Changes to an antibody Fv against a bacterial HNH domain-containing protein

The target is a bacterial HNH domain-containing protein, possibly a single domain of it.

Target sequence: MAYKNIEDRKAASKRHYYANKLKYLERNQKYRKYIKDLVRDIKEKTPCADCGVNYPYYVMDFDHLENQEKSNIISFFAQTGRVGALKLELAKCEVVCSNCHRARTHKRLE

Starting Fv (residues prefixed H: or L:, target residues unprefixed, each chain numbered sequentially): VH: QVKLVESGGGVVQPGRSLRLSCEASGFTDSLTFTHWVRQAPGKGLEWVAVISFGGSSKYYADSVKGRFTISRDNSKNTVFMQMDSLRAEDTAVYYCHRDGLVPGQDSDYWGQGTLVTVSS VL: DIQMTQSPSTLSASVGDRVTITCRASQFILINLAWYQQKPGKAPKLLIYKASSLASGVPSRFSGSGSETHFTLTISSLQPDDVATYYCQEDDFLPWTFGQGTKVEIK

Folding the sequences together gives this model.
Amino acid sequence: MAYKNIEDRKAASKRHYYANKLKYLERNQKYRKYIKDLVRDIKEKTPCADCGVNYPYYVMDFDHLENQEKSNIISFFAQTGRVGALKLELAKCEVVCSNCHRARTHKRLE
Amino acid sequence: QVKLVESGGGVVQPGRSLRLSCEASGFTDSLTFTHWVRQAPGKGLEWVAVISFGGSSKYYADSVKGRFTISRDNSKNTVFMQMDSLRAEDTAVYYCHRDGLVPGQDSDYWGQGTLVTVSS
Amino acid sequence: DIQMTQSPSTLSASVGDRVTITCRASQFILINLAWYQQKPGKAPKLLIYKASSLASGVPSRFSGSGSETHFTLTISSLQPDDVATYYCQEDDFLPWTFGQGTKVEIK
Repeated sequence: MAYKNIEDRKAASKRHYYANKLKYLERNQKYRKYIKDLVRDIKEKTPCADCGVNYPYYVMDFDHLENQEKSNIISFFAQTGRVGALKLELAKCEVVCSNCHRARTHKRLE
Repeated sequence: QVKLVESGGGVVQPGRSLRLSCEASGFTDSLTFTHWVRQAPGKGLEWVAVISFGGSSKYYADSVKGRFTISRDNSKNTVFMQMDSLRAEDTAVYYCHRDGLVPGQDSDYWGQGTLVTVSS
Repeated sequence: DIQMTQSPSTLSASVGDRVTITCRASQFILINLAWYQQKPGKAPKLLIYKASSLASGVPSRFSGSGSETHFTLTISSLQPDDVATYYCQEDDFLPWTFGQGTKVEIK
């Protein structure tokens, strides 16, 4: 049955993804290195949004602009090999270095 | 401004080898993945292989696994595909395609293709 | 691997007609679907990305819709320049999977 609005479609899509988690994890084992390199390439390609400096991937974080709760979904898409879904979600993020990310986090608690 | 140019296609007999090149021009800092996509005459598009920017991730379609090897030289902005043990079913136009971070915004670049014909 | 099934395989229509091509994915791919146009002897050209987003320089008569497993490409008023083969492609998973193509002709 077709869902009538965007929120019902998003909810159904989310339930489908989680209900099929094992299937997606099996796919990710095959492509694990691809996902890893994709994430590293993005971090190293993108200068820090706050200080403007490029750093190695292990210094860089993804910071969600709209909703910190969505960091779990990034990890989920990466673990399940959902490359397109991962890219869509990362496009909602800024890349920030660890120092600037820590500063952002502190300011949000104030 | 970015241009992809494939080369290295030709006519060869089954069992022989060819080496394809995909050279990017117009910039020097590619941090994107590069794919090979092929199209047999009169047929649709088929994904063949991908290589990460650093070259450490390489993946192949099952139909070419063990026979084709993708590699890259970032100092020359060039991706290669060594094609060994060629078969008639490998006859196709081979395109390289640069995969960006954001579909439709970063870049959606295709080369114009290089023809590989495998026939007796 | 994901299968992408296009319908129809071939379509003949008159200039000015509304044309609809469908694409079905064998698994949920959210909106991770692109539409390409290919003319003989040319590389594929991106028309639609993320199921419904129009690529730069593409005429507004092209539109895309759908999500999850059912997707459509619509040409609101077919023009002679639109004679081509059209492919859908999922980019959610590796390996990338293309539909088998839809050849659009003018009567």

All structures and binding changes here are computed predictions, not laboratory measurements.

The first candidate is H:S56→D + L:F93→K. H:S56 hydrogen-bonds to D37, and L:F93 rests against Y24, R27 and R82. Predicted affinity is diminished relative to the starting sequence, and the complex cannot be modelled reliably. An aspartate beside D37 could be repelled, but its effect cannot be separated from that of the lysine.

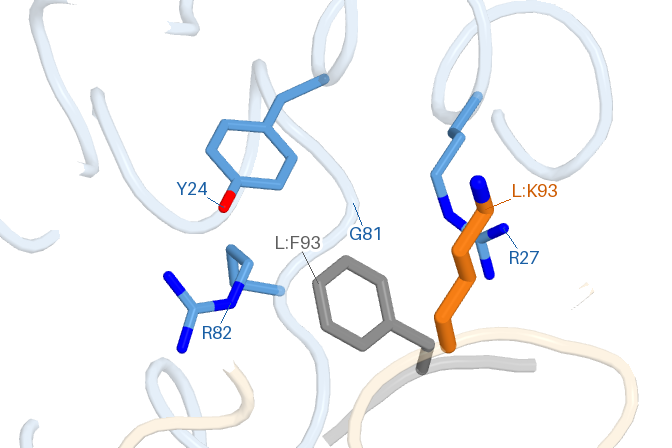
L:F93→K laid onto the parent pose near Y24, R27 and R82, with the old side chain gray, the new one orange and target residues blue. In every panel, a dashed line is a polar contact in that particular model; the discussion ignores those that don't recur across predictions.

The next candidate, H:G54→K, alters a CDR-H2 glycine with no stable target contact. Modelled affinity improves. The lysine forms a salt bridge with E44, and the light chain picks up contacts with I6, R9 and A12. A positive charge probably suits this acidic stretch of helix. This candidate becomes the parent sequence, on which further changes are made.

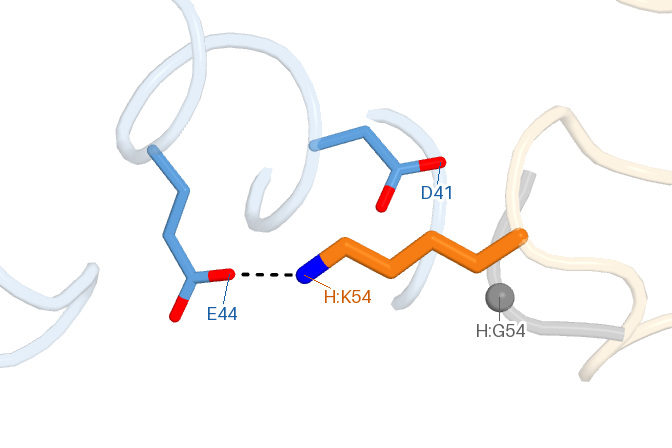
H:G54→K with D41 and E44.

The binder is next changed by H:V50→T + L:D92→S. H:V50 lies against Y34, while L:D92 in CDR-L3 forms a salt bridge with R82 and hydrogen bonds with the backbone of V83, G84 and A85. What follows for predicted binding is severe impairment, with no dependable pose. Serine gives up the charge pairing and threonine makes a nonpolar contact more polar, so either could be responsible.

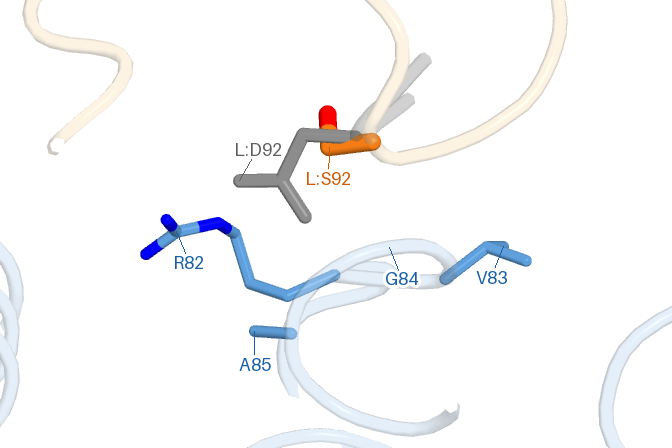
L:D92→S laid onto the parent pose beside R82, V83, G84 and A85.

In H:Y59→H + H:D99→N, the original tyrosine contacts Y31 and Y34 and hydrogen-bonds to the Y34 backbone, and the aspartate pairs with K87. Predicted binding is essentially flat. Histidine keeps both aromatic contacts without the hydrogen bond, and asparagine only grazes K87. Both lost polar interactions seem dispensable, although new contacts with D37 and D41 may compensate. The parent sequence stays.

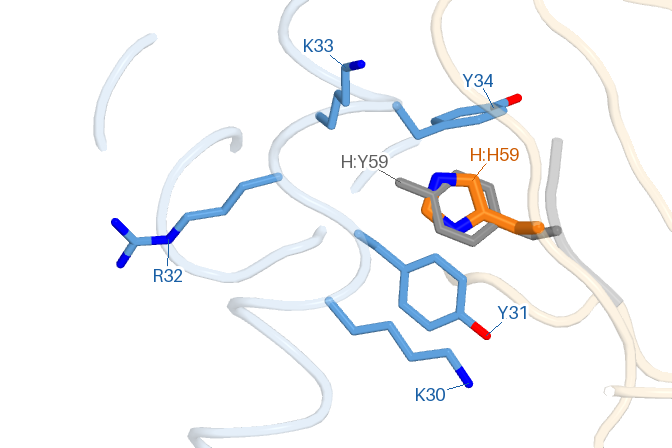
H:Y59→H beside the target segment from K30 to Y34.

L:L94→P replaces a CDR-L3 leucine that sits against Y31 and Y34. Predicted affinity is greatly diminished, and no reliable pose emerges. Proline has less reach, lacks a backbone NH and restricts the loop directly before L:P95, which probably spoils the fit against the tyrosines.

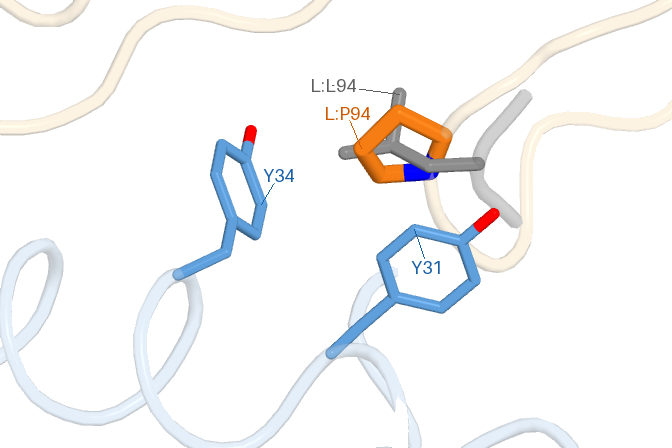
L:L94→P with Y31 and Y34.

H:K54→R exchanges the lysine paired with E44. Modelled affinity is maintained. Arginine bridges both D41 and E44 but also comes close to R40, whose like charge may cancel the gain. The parent sequence keeps its lysine.

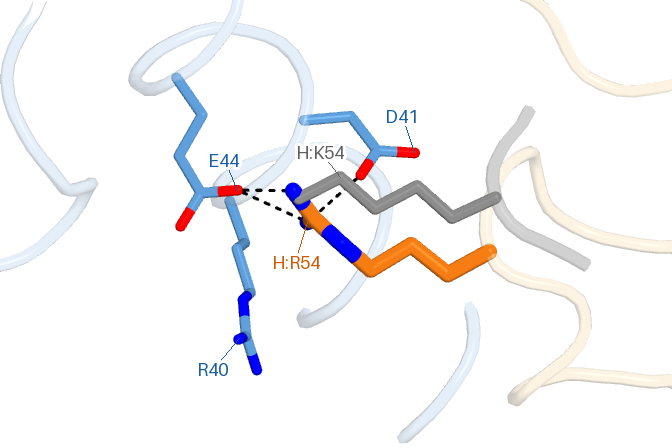
H:K54→R with R40, D41 and E44.

The binder is then changed by H:S52→K + L:Q27→W + L:D92→Q. H:S52 is in marginal contact with D37 and D41, L:Q27 touches K23, and L:D92 engages R82 through A85. Predicted binding is heavily impaired, and the pose is uncertain. A second candidate that neutralizes L:D92 thus fares badly, suggesting that its charge matters, though the two bulkier side chains could also clash.

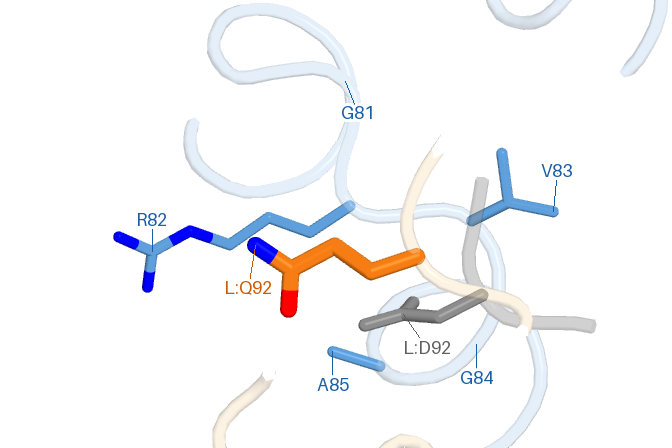
L:D92→Q beside the target segment from G81 to A85.

H:S57→T alters a CDR-H2 serine that hydrogen-bonds to the K33 backbone and, through both side chain and backbone, to D37. Predicted binding is down versus the parent sequence. Threonine touches Y34 and keeps a side-chain bond to D37, but the other hydrogen bonds disappear. Its branched side chain may be too bulky so close to the helix.

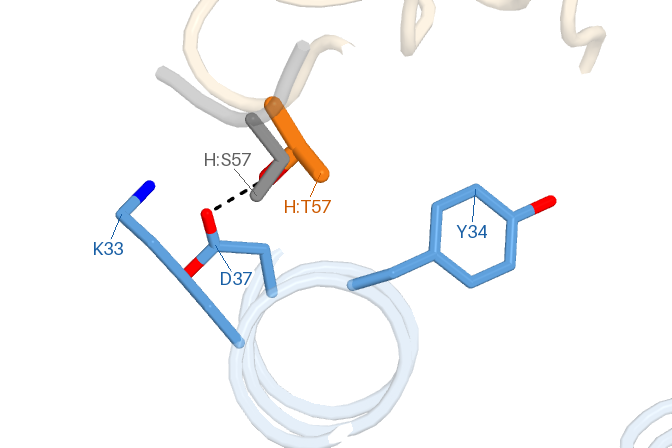
H:S57→T with K33, Y34 and D37.

L:K50→S shortens a CDR-L2 lysine that leans on L88. Predicted affinity is sharply diminished, and no trustworthy complex is obtained. Serine probably cannot reach L88 as the long lysine does, although that contact alone hardly explains so large a loss.

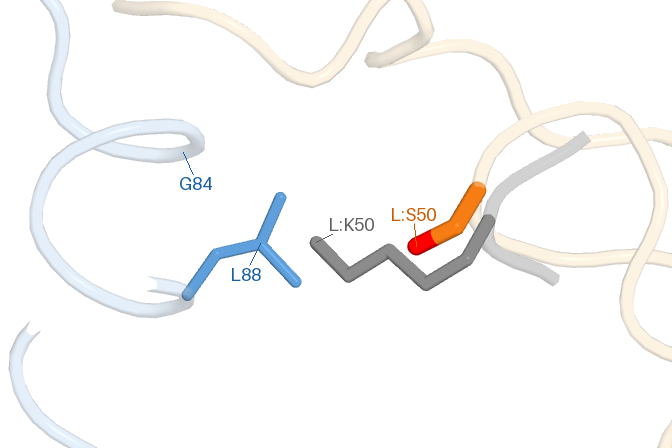
L:K50→S laid onto the parent pose near G84 and L88.

L:L30→I + L:K50→R revisits that lysine and alters a CDR-L1 leucine touching I6, R9, K10 and A85. Modelled affinity is about the same. Isoleucine contacts R9 and S13, and arginine still reaches L88, consistent with a long, basic side chain being useful there. Neither change is carried forward.

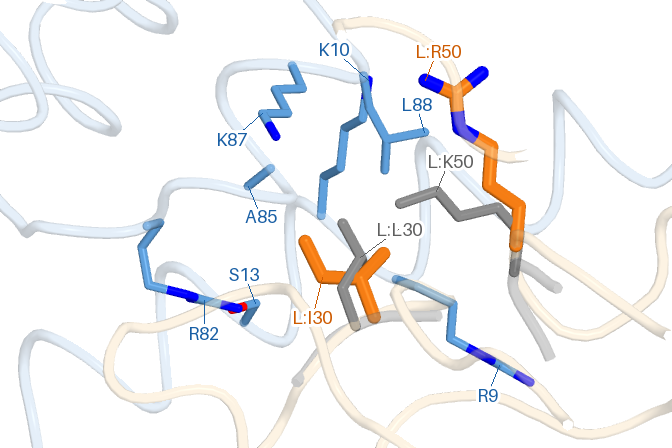
L:L30→I + L:K50→R with target residues including R9, S13 and L88.

The binder is next changed by H:S57→A + H:P103→M. The serine bonds to K33 and D37, and the CDR-H3 proline has no lasting target contact. What follows for predicted binding is a large enhancement. Alanine nestles against Y34, D37 and L38, while H:S52 now hydrogen-bonds to D41, H:D29 pairs with K45 and H:F33 meets K87. A small nonpolar group may let CDR-H2 settle differently on the helix. The methionine makes no steady contact but could alter its own loop, so the credit cannot be assigned. Both changes enter the parent sequence.

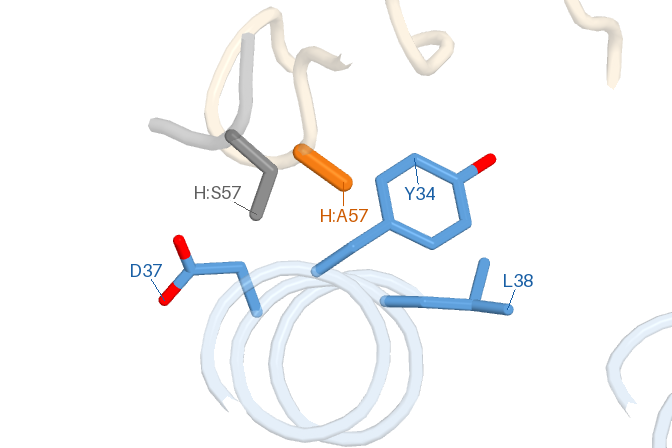
H:S57→A with Y34, D37 and L38, the earlier binder laid onto the new pose.

In H:A57→G + L:L94→M, the alanine being replaced contacts Y34, D37 and L38, and the leucine contacts Y31 and Y34, with a backbone hydrogen bond to Y31. Predicted binding is far down. Glycine only brushes D37, methionine keeps the tyrosine contacts but not the hydrogen bond, and the recent contacts with D41, K45 and K87 are lost. The missing methyl group and the more flexible methionine are both plausible causes.

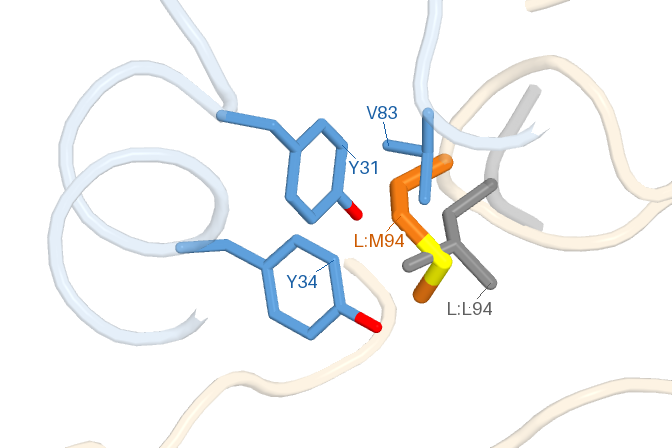
L:L94→M with Y31, Y34 and V83.

H:S30→V + H:K54→R replaces a CDR-H1 serine that skims K45 and the lysine that now lies against D41 while pairing with E44. Predicted affinity is diminished. Valine still hardly meets K45, and arginine bridges D41 and E44, but H:S52 shifts back from D41 to D37 and H:F53 leaves K45. Arginine was neutral earlier, so either the valine is unfavorable or arginine fits the present arrangement less well.

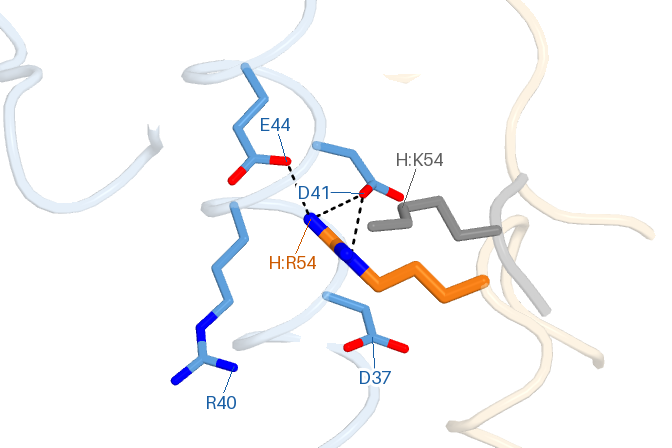
H:K54→R with D37, R40, D41 and E44, the earlier binder laid onto the new pose.

The next candidate is H:S56→N + L:N32→L + L:F93→K. H:S56 now hydrogen-bonds to D41, L:N32 touches G84, and L:F93 rests on Y24, R27 and R82. Modelled affinity improves. Asparagine keeps the D41 bonds and adds packing, and leucine extends over G84, A85 and L88. Lysine lies along Y31 and R82 despite sharing the arginine's charge, while L:D1 pairs with R27 and L:Q27 bonds to R82. Added packing may explain the gain, though no change is isolated. L:F93→K, also present in the first candidate, is evidently tolerable in this context. All three changes join the parent sequence.

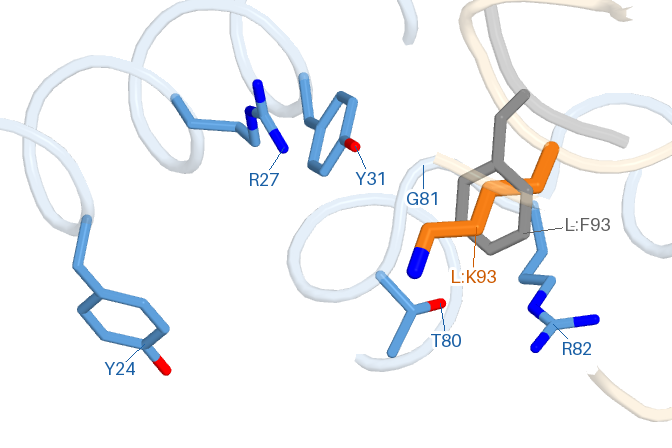
L:F93→K with target residues including R27, Y31 and R82.

The binder is changed by H:N56→Y + L:L30→Y. The asparagine bonds to D41, and the leucine now scarcely touches A85. Predicted binding is strongly impaired. The heavy-chain tyrosine finds no stable partner, and the light-chain one only grazes R82. H:F53 loses D41 and I42, and H:K54 loses E44, suggesting that a large ring, most plausibly at H:56, displaces CDR-H2. The parent sequence is kept.

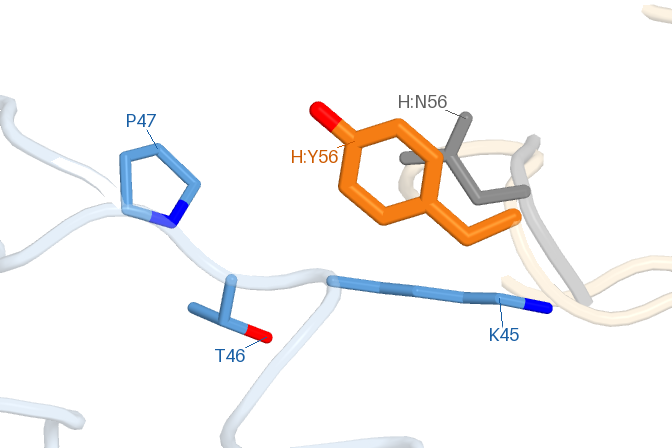
H:N56→Y with K45, T46 and P47, the earlier binder laid onto the new pose.

The best design carries H:G54→K + H:S56→N + H:S57→A + H:P103→M + L:N32→L + L:F93→K. Its predicted binding is far better than that of the starting Fv, and its interface is modelled with confidence.

Final sequence: VH: QVKLVESGGGVVQPGRSLRLSCEASGFTDSLTFTHWVRQAPGKGLEWVAVISFKGNAKYYADSVKGRFTISRDNSKNTVFMQMDSLRAEDTAVYYCHRDGLVMGQDSDYWGQGTLVTVSS VL: DIQMTQSPSTLSASVGDRVTITCRASQFILILLAWYQQKPGKAPKLLIYKASSLASGVPSRFSGSGSETHFTLTISSLQPDDVATYYCQEDDKLPWTFGQGTKVEIK

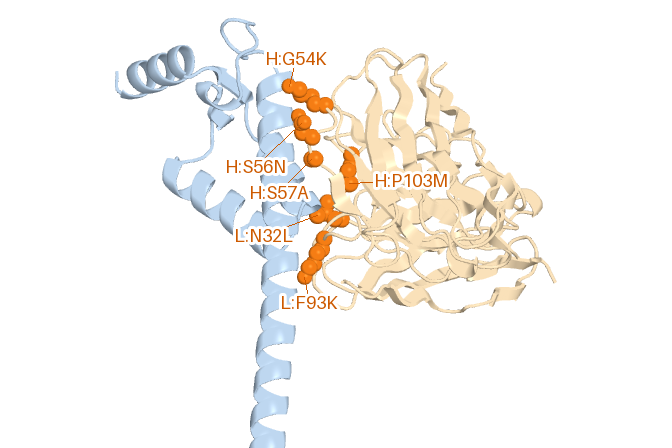
The final complex, with the target pale blue, the binder pale orange and side chains that differ from the start as orange spheres.

The predictions favor a binder that grips the helical face from Y31 to K45 together with the segment from R82 to L88. On the first, they favor lysine at H:54 for E44, the only gain traced to a single change, and compact, neutral hydrogen-bonding residues at H:52 and H:56 for D41. Alanine suits H:57, against Y34 and L38, and Y31 and Y34 are best covered by a ring at H:59 and leucine at L:94. On the second, they favor aspartate at L:92 for R82 and the adjoining backbone, and leucine at L:32 over G84, A85 and L88. A long, basic residue at L:50 is also preferred, although it shows no contact in the final model.

Proline at L:94, serine at L:50 and threonine at H:57 each lower predicted binding on their own. Neutralizing L:D92, placing aspartate or tyrosine at H:56, lysine at H:52, glycine at H:57 or methionine at L:94 also appears unfavorable, though these are seen only alongside other changes.